# Mutating a nanobody against an ATP-cone protein

The target was an ATP-cone domain-containing protein from Litoribrevibacter.

Target sequence: MNRTYKLIAEQGLPKFFLDGAQKYPFDAEKIFQDFYMLGKETREFKGRDASDLTNKALAIISSHKQQDAVGRSDVHNIITDLLYMCGYAKAAIFVKQRQQLQS

Starting nanobody, numbered sequentially along the chain: QVQLVESGGGLVQAGGSLRLSCAASGFTFLLSVMHWYRQAPGKEREWVAAIFAITGSTHYADSVKGRFTISRDNAKNTVYLQMNSLKPEDTAVYYCNVLDFSNRPTVNNYWGQGTQVTVSA

Computed backbone of the complex, before any changes:
Amino acid sequence: MNRTYKLIAEQGLPKFFLDGAQKYPFDAEKIFQDFYMLGKETREFKGRDASDLTNKALAIISSHKQQDAVGRSDVHNIITDLLYMCGYAKAAIFVKQRQQLQS
Amino acid sequence: QVQLVESGGGLVQAGGSLRLSCAASGFTFLLSVMHWYRQAPGKEREWVAAIFAITGSTHYADSVKGRFTISRDNAKNTVYLQMNSLKPEDTAVYYCNVLDFSNRPTVNNYWGQGTQVTVSA
Repeated sequence: MNRTYKLIAEQGLPKFFLDGAQKYPFDAEKIFQDFYMLGKETREFKGRDASDLTNKALAIISSHKQQDAVGRSDVHNIITDLLYMCGYAKAAIFVKQRQQLQS
Repeated sequence: QVQLVESGGGLVQAGGSLRLSCAASGFTFLLSVMHWYRQAPGKEREWVAAIFAITGSTHYADSVKGRFTISRDNAKNTVYLQMNSLKPEDTAVYYCNVLDFSNRPTVNNYWGQGTQVTVSA
């Protein structure tokens, strides 16, 4: 099913995701799929938890948007911090290490 | 019941500094992200800075990076915004905001009453 999360953000989702100078449509479903796979890889959480994490991430991302956009590093840092805050330490470390290798 | 009370606003000349405080009561900084927003007359409210309560990780809007610093004191349930190198463009009502994730799946969104910051040329 393509709606496995619930949007709860008051400020609305950003329209765009920024990766350097490039502007892409924001894709909330990809964020869910990333959490879902991360939970499986680390064995720390499952689909219900991935949906909950997605809702929380979207709330924070919507709060941090500027001119209807949010940057790649901002999203990565938000996801990392959220995973730590929720007690998913392996997942948080995995995300942090992947970002550091990519930059 | 949750209350957020901002303080520390005032009138300051360009280039000056102010420190805002947001005292929280009725909840503790655990599973939360704390924010500062601001709203100038005739403009939309805009995000300024954020801090994650547990990790202490900080995030800033581009317009304030390098000039503003958000911090927290979990023992006092207080969030701070240190504003340096102030410009007339920083004139606004500054609001404290908390996203509280303690009650799954609910995200509680709390706002303070605001404190006025006026930066004169």

All structures and binding outcomes here were predicted by computation rather than measured.

## 1. L30N/S32D/S57D

The L30N/S32D/S57D design was predicted to bind far more weakly than the starting nanobody, which served as the template. In CDR1, Leu30 and Ser32 had only grazed target Met85, while Ser57 in CDR2 had hydrogen-bonded to target Asp81. The mutant could not be placed reliably on the target. Repulsion between the new Asp57 and target Asp81 was a plausible cause, although S57D was not tested alone.

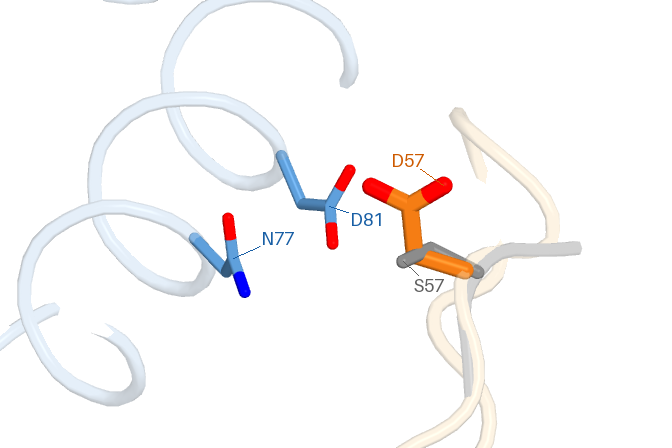
S57D is overlaid on the template's pose near target Asn77 and Asp81, with the old side chain gray, the new one orange and target residues blue. Only one of the repeated predictions is pictured each time, with dashes for its possible hydrogen bonds; a bond that most other predictions lack is treated as absent in the text.

## 2. F101Y

Predicted affinity decreased with F101Y. In CDR3, Phe101 had rested against target Lys56, Ile60 and Met85. Tyrosine kept those partners and reached target Leu82, while framework Tyr37 gained a hydrogen bond to target Ser63. The added contacts did not explain the decline, but burying a hydroxyl among largely nonpolar groups may have been costly.

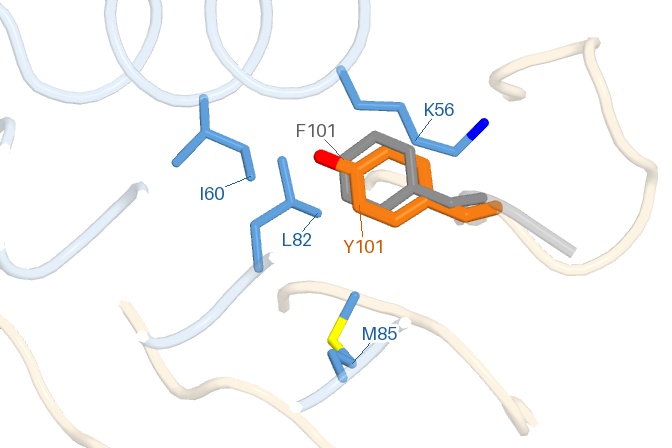
F101Y is shown with target Lys56, Ile60, Leu82 and Met85.

## 3. F52A/L99I/R104N

F52A/L99I/R104N was computed to be strongly unfavorable. Phe52 in CDR2 had lain against target Ile60 and Asp81. In CDR3, Leu99 had covered target Ala59 and Ile60, and Arg104 had formed a salt bridge with target Asp52. No dependable complex emerged, and the effects of losing a ring, moving a side-chain branch and removing a charge could not be separated.

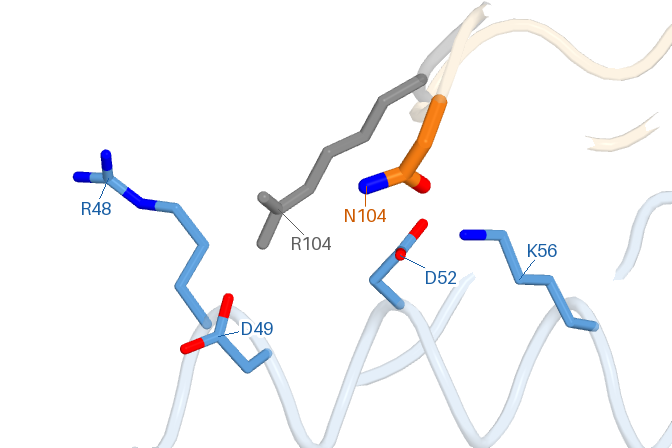
R104N is superimposed on the template's pose beside target Arg48, Asp49, Asp52 and Lys56.

## 4. S32L/F52L/F101G

With S32L/F52L/F101G, the nanobody was much less likely to bind, by the model. Ser32 had been peripheral, but Phe52 and Phe101 had both pressed against target Ile60. The prediction settled on no clear binding mode, perhaps because removing both rings left too little nonpolar surface to cover the target's helices.

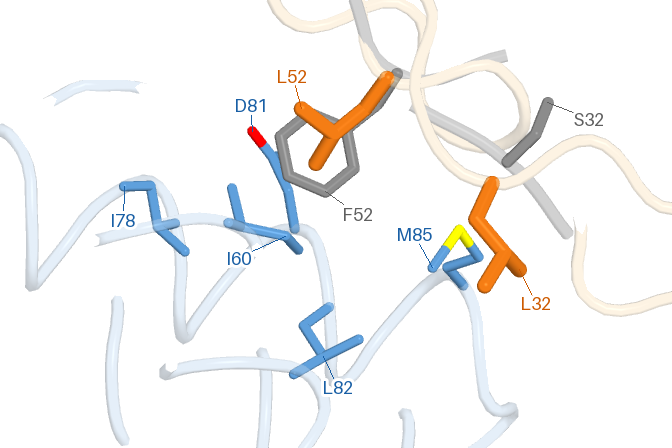
F52L and S32L are laid over the template's pose with target Ile60, Ile78, Asp81, Leu82 and Met85.

## 5. L31A

L31A left predicted affinity essentially unchanged and was not adopted. Leu31 in CDR1 had leaned on target Met85, which the shorter alanine scarcely reached. That hydrophobic contact apparently contributed little.

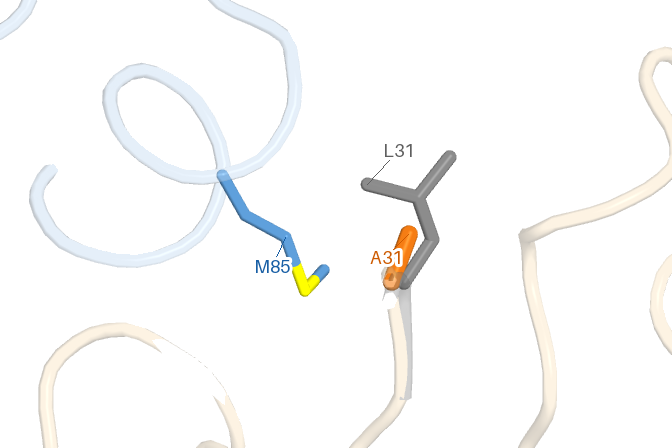
L31A is shown beside target Met85.

## 6. F101G

On its own, F101G was predicted to diminish binding sharply. Glycine offered no side chain to replace the ring against target Lys56, Ile60 and Met85, and the nanobody's placement became uncertain. Lost packing and a more flexible CDR3 were both reasonable explanations. This mutation could have sufficed for the decline in design 4, though that did not show its companions there to be harmless.

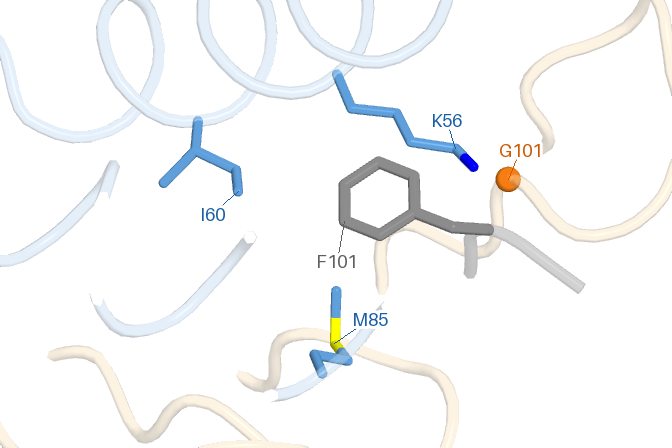
F101G is overlaid on the template's pose near target Lys56, Ile60 and Met85.

## 7. S57T/L99P/N109P

Predicted affinity decreased steeply with S57T/L99P/N109P. In the template, Ser57 and the CDR3 residue Asn109 had hydrogen-bonded to target Asp81 and Glu10, respectively, and Leu99 had contacted target Ala59 and Ile60. The mutant gave no trustworthy complex. Proline restricts the backbone and lacks an amide hydrogen, so the prolines may have distorted CDR3, but no single mutation could be blamed.

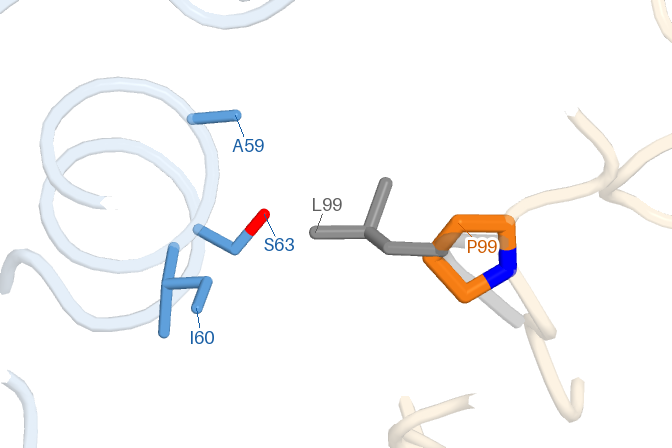
L99P is superimposed on the template's pose beside target Ala59, Ile60 and Ser63.

## 8. N109T

The N109T design was predicted to bind more tightly and became the template. Asn109 had touched and hydrogen-bonded to target Glu10, whereas Thr109 had no consistent partner in this model. Binder Ile54 also lost contact with target Met85. The contacts therefore did not explain the gain. Threonine favors extended backbone conformations and might have steadied the base of CDR3.

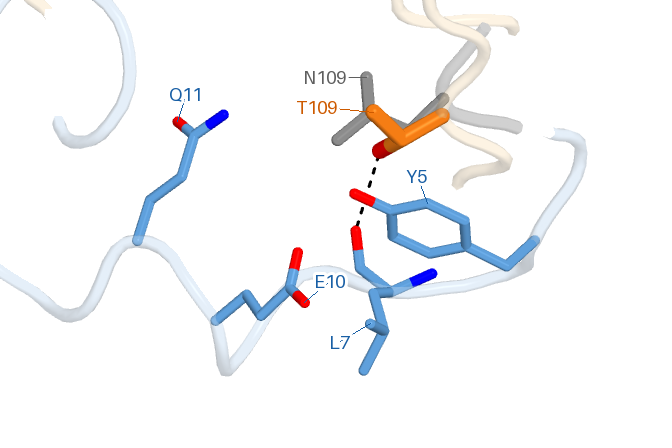
N109T is shown with target Tyr5, Leu7, Glu10 and Gln11.

## 9. F52R

F52R was computed to be highly unfavorable. In the new template, Phe52 had nestled against target Ile60, Asp81 and Met85, but with arginine no convincing complex formed. Although Asp81 offered an opposite charge, the surroundings were largely hydrophobic and probably suited a flat ring better than a flexible, charged chain.

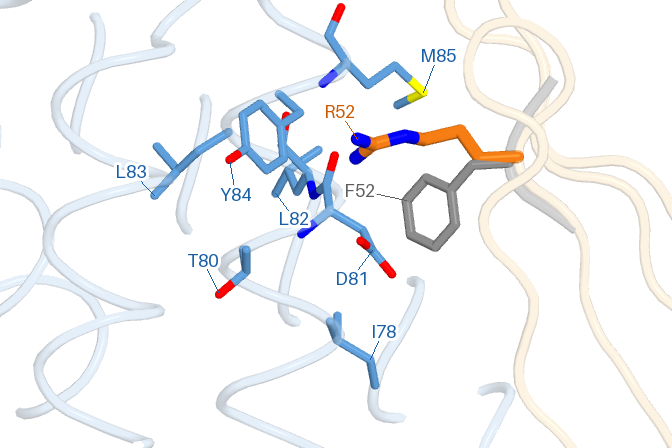
F52R is laid over the template's pose among target residues including Ile78, Asp81, Leu82 and Met85.

## 10. H35T

By the model, H35T made binding far less likely. His35 in CDR1 had rested on target Ser63 and hydrogen-bonded to target His64, whereas threonine only brushed His64. Binder Ala50 and His59 also lost contact with that histidine, and His59 parted from target Ile78.

A new hydrogen bond from framework Trp47 to the target His64 backbone did not compensate, nor did renewed contact between binder Ile54 and target Met85. His35 thus seemed to support its neighbors' packing as well as making its own bond.

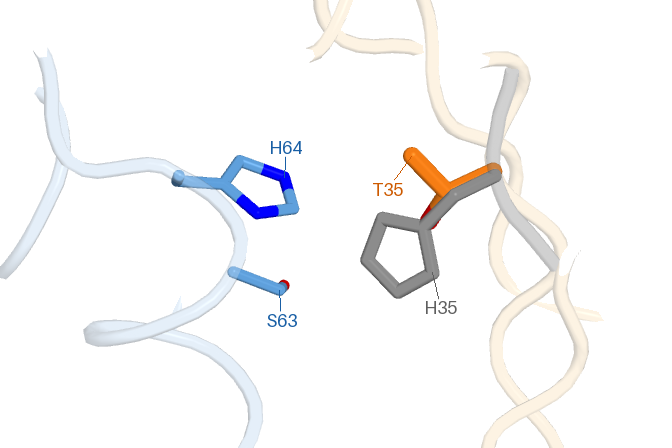
H35T is shown beside target Ser63 and His64.

## 11. F101W

The F101W design was predicted to bind more weakly. Tryptophan met the same target residues as phenylalanine: Lys56, Ile60 and Met85. Elsewhere, binder Ile54 regained target Met85, while binder Ala50 lost target His64. The larger ring may have nudged the nanobody out of its best fit. As with tyrosine, extra bulk here brought no predicted benefit.

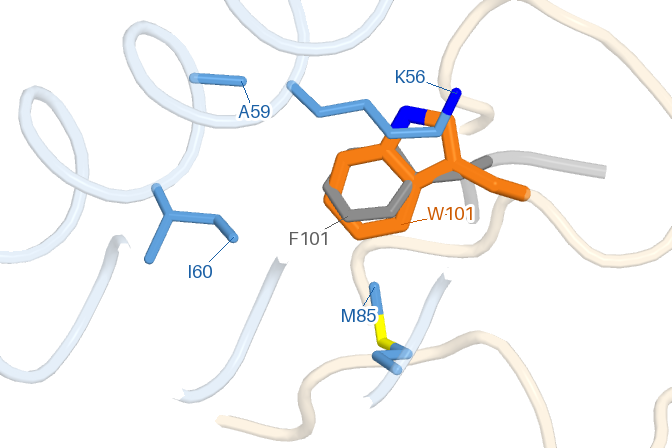
F101W is shown with target Lys56, Ala59, Ile60 and Met85.

## 12. L30N

L30N was predicted to boost binding and joined N109T in the template. Neither leucine nor asparagine at this CDR1 position made a persistent target contact. However, binder Tyr37 gained a hydrogen bond to target Ser63, and Ile54 and Thr55 in CDR2 settled against target Met85.

The benefit was presumably indirect, perhaps because a polar residue suited this part of the loop. It also suggested that the decline in design 1 had involved one or both aspartates.

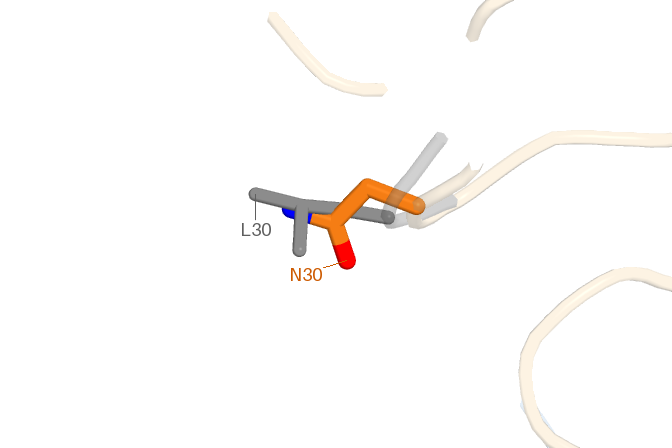
L30N is shown with no target residue near enough to be drawn.

## 13. F52G

Predicted affinity decreased greatly with F52G. Phe52 had been surrounded by target Ile60, Asp81, Leu82 and Met85, and without its side chain the nanobody found no reliable position. Glycine probably left a gap and loosened CDR2. Since it added no charge, the result suggested that losing the ring had also mattered in F52R.

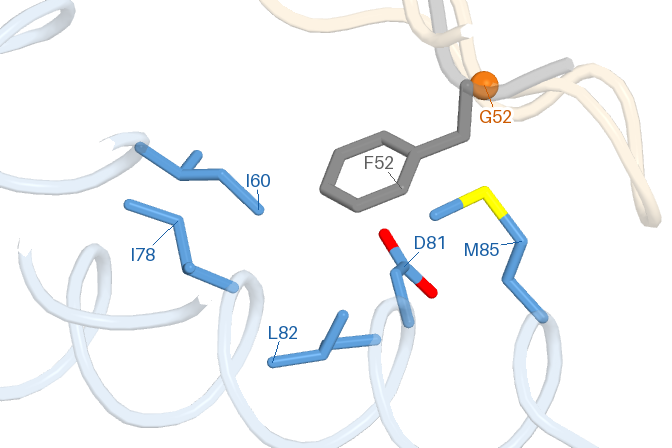
F52G is overlaid on the template's pose with target Ile60, Ile78, Asp81, Leu82 and Met85.

## 14. S32R/P105V/T109R

The combination S32R/P105V/T109R was computed to be unfavorable. Arg32, like serine, merely skimmed target Met85. In CDR3, Val105 lost proline's faint contacts with target Ile8 and Asp52. Thr109 had touched target Glu10 in this template, whereas Arg109 hydrogen-bonded to target Ser63 rather than pairing with the glutamate.

Binder Phe52 and Thr55 also drew away from target Leu82 and Met85, respectively. Looser packing may have outweighed the new bond, but the mutation responsible remained unknown.

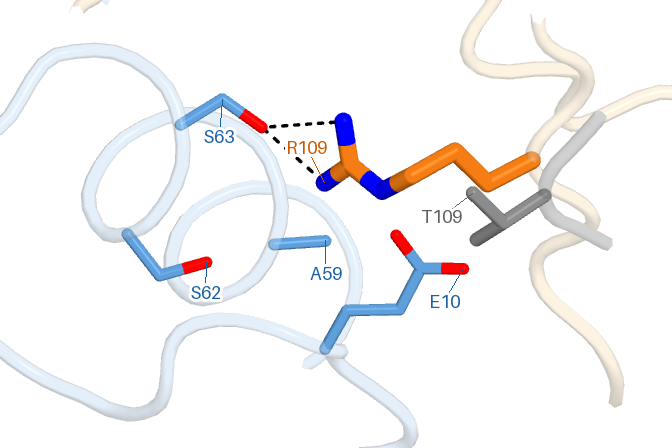
T109R is shown with target Glu10, Ala59, Ser62 and Ser63.

## 15. S32H/F101L/V107N

Predicted affinity increased with S32H/F101L/V107N, and all three mutations entered the template. His32 remained at the fringe of target Met85. Leu101 gave up phenylalanine's contact with Met85 but still lay against target Lys56 and Ile60, and its backbone hydrogen-bonded to Lys56. Farther along CDR3, Val107 had touched target Ile8. Asn107 instead rested on target Ala59 and hydrogen-bonded to the side chain and backbone of target Asn55.

Elsewhere, binder Tyr37 and Ser57 lost hydrogen bonds to the side chains of target Ser63 and Asp81, respectively, and binder Thr55 left target Met85. Leucine plausibly preserved enough nonpolar packing while asparagine, both a donor and an acceptor, engaged a polar part of the helix. None of the mutations was tested alone, so the credit belonged to the set.

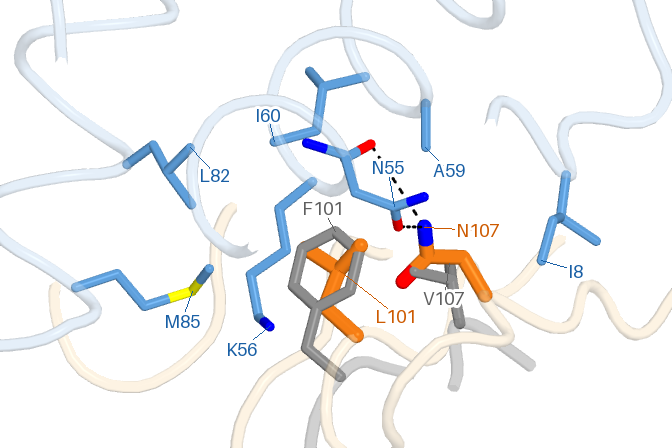
F101L and V107N are shown among target residues including Ile8, Asn55, Lys56, Ala59, Ile60 and Met85.

## 16. F52I

The F52I design was predicted to bind much more weakly. Isoleucine kept phenylalanine's contacts with target Asp81 and Met85 but did not reach target Ile60. Binder Thr55 lost target Tyr84, binder His59 lost target Ile78, and binder Ser57 traded packing against Asp81 for a hydrogen bond. Hydrophobicity alone appeared insufficient at position 52, where the ring's length and flat shape probably bridged the target's helices.

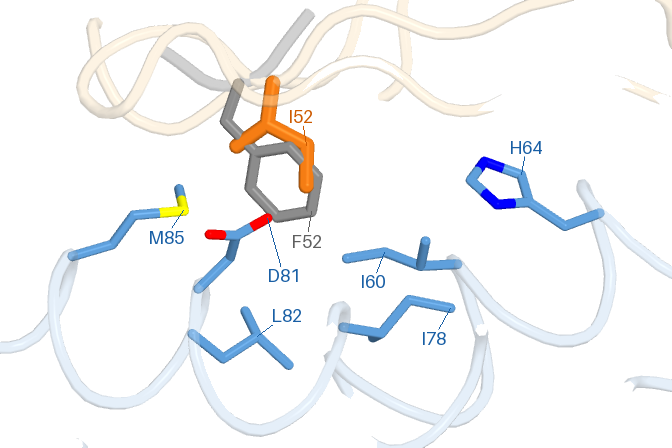
F52I is shown with target Ile60, His64, Ile78, Asp81, Leu82 and Met85.

## 17. A53I/P105G/T109N

A53I/P105G/T109N was predicted to diminish binding and was set aside. Ile53 in CDR2 lost alanine's glancing contact with target Met85, and Asn109 lacked the hydrogen bond that Thr109 had by then formed with target Glu10. The Gly105 backbone hydrogen-bonded to target Asp52, whereas proline had only grazed target Ile8 and Asn55.

Binder Tyr37, Ser57 and the Asn103 backbone gained hydrogen bonds to target Ser63, Asp81 and Lys56, respectively, but binder Arg104 lost its salt bridge to Asp52. That loss, a more flexible loop or the reversal of N109T could each have outweighed the added bonds.

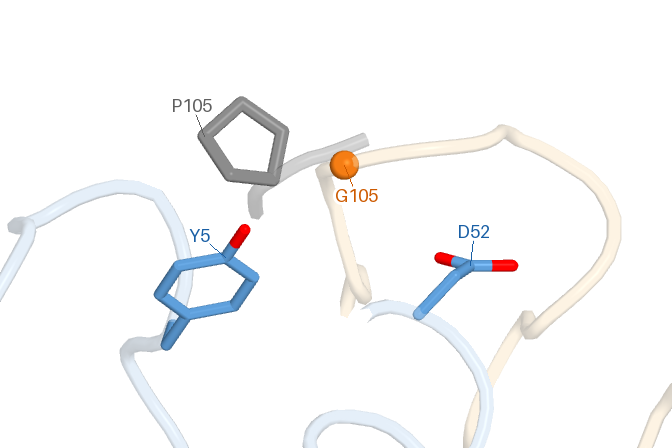
P105G is shown near target Tyr5 and Asp52.

## The resulting nanobody

Design 15 was the best overall. It carried L30N/S32H/F101L/V107N/N109T and was predicted to bind far more tightly than the starting nanobody, with a confidently modelled interface.

Final sequence: QVQLVESGGGLVQAGGSLRLSCAASGFTFNLHVMHWYRQAPGKEREWVAAIFAITGSTHYADSVKGRFTISRDNAKNTVYLQMNSLKPEDTAVYYCNVLDLSNRPTNNTYWGQGTQVTVSA

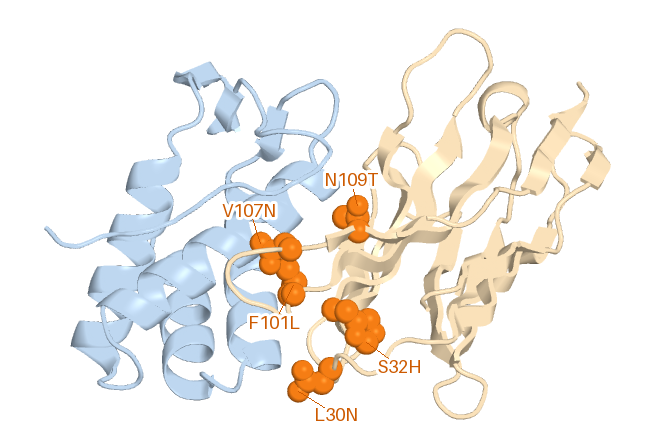
The whole final complex is shown with the target pale blue, the nanobody pale orange and the side chains that differ from the start as orange spheres.

## What the target wants from a binder

The predictions favored hydrophobic coverage of the helical surface around target Ile60 and Met85. Binder position 52 did best with phenylalanine, as glycine, arginine and even isoleucine were each strongly unfavorable. Position 101 suited a nonpolar side chain of moderate size, either phenylalanine or, alongside S32H/V107N, leucine. Binder Val33 and Leu99 completed the packing around Ile60, though neither was mutated alone, while Leu31 could be shortened with little effect.

Around this core, the models favored binder His35 against target Ser63 and His64, flanked by framework Tyr37 and Trp47. The best design also paired binder His59 with target Asp81, Arg104 with target Asp52 and Asn107 with target Asn55, although their individual contributions were not isolated. Asparagine at binder position 30 and threonine at 109 each raised predicted affinity, possibly indirectly.

The predictions argued against replacing the ring at 52, shortening His35 to threonine, or placing glycine, tyrosine or tryptophan at 101. Combined mutations gave more tentative warnings against an acidic residue facing target Asp81 and prolines at the base of CDR3. Added hydrogen bonds did not reliably improve predicted binding, particularly when existing packing or a salt bridge was lost.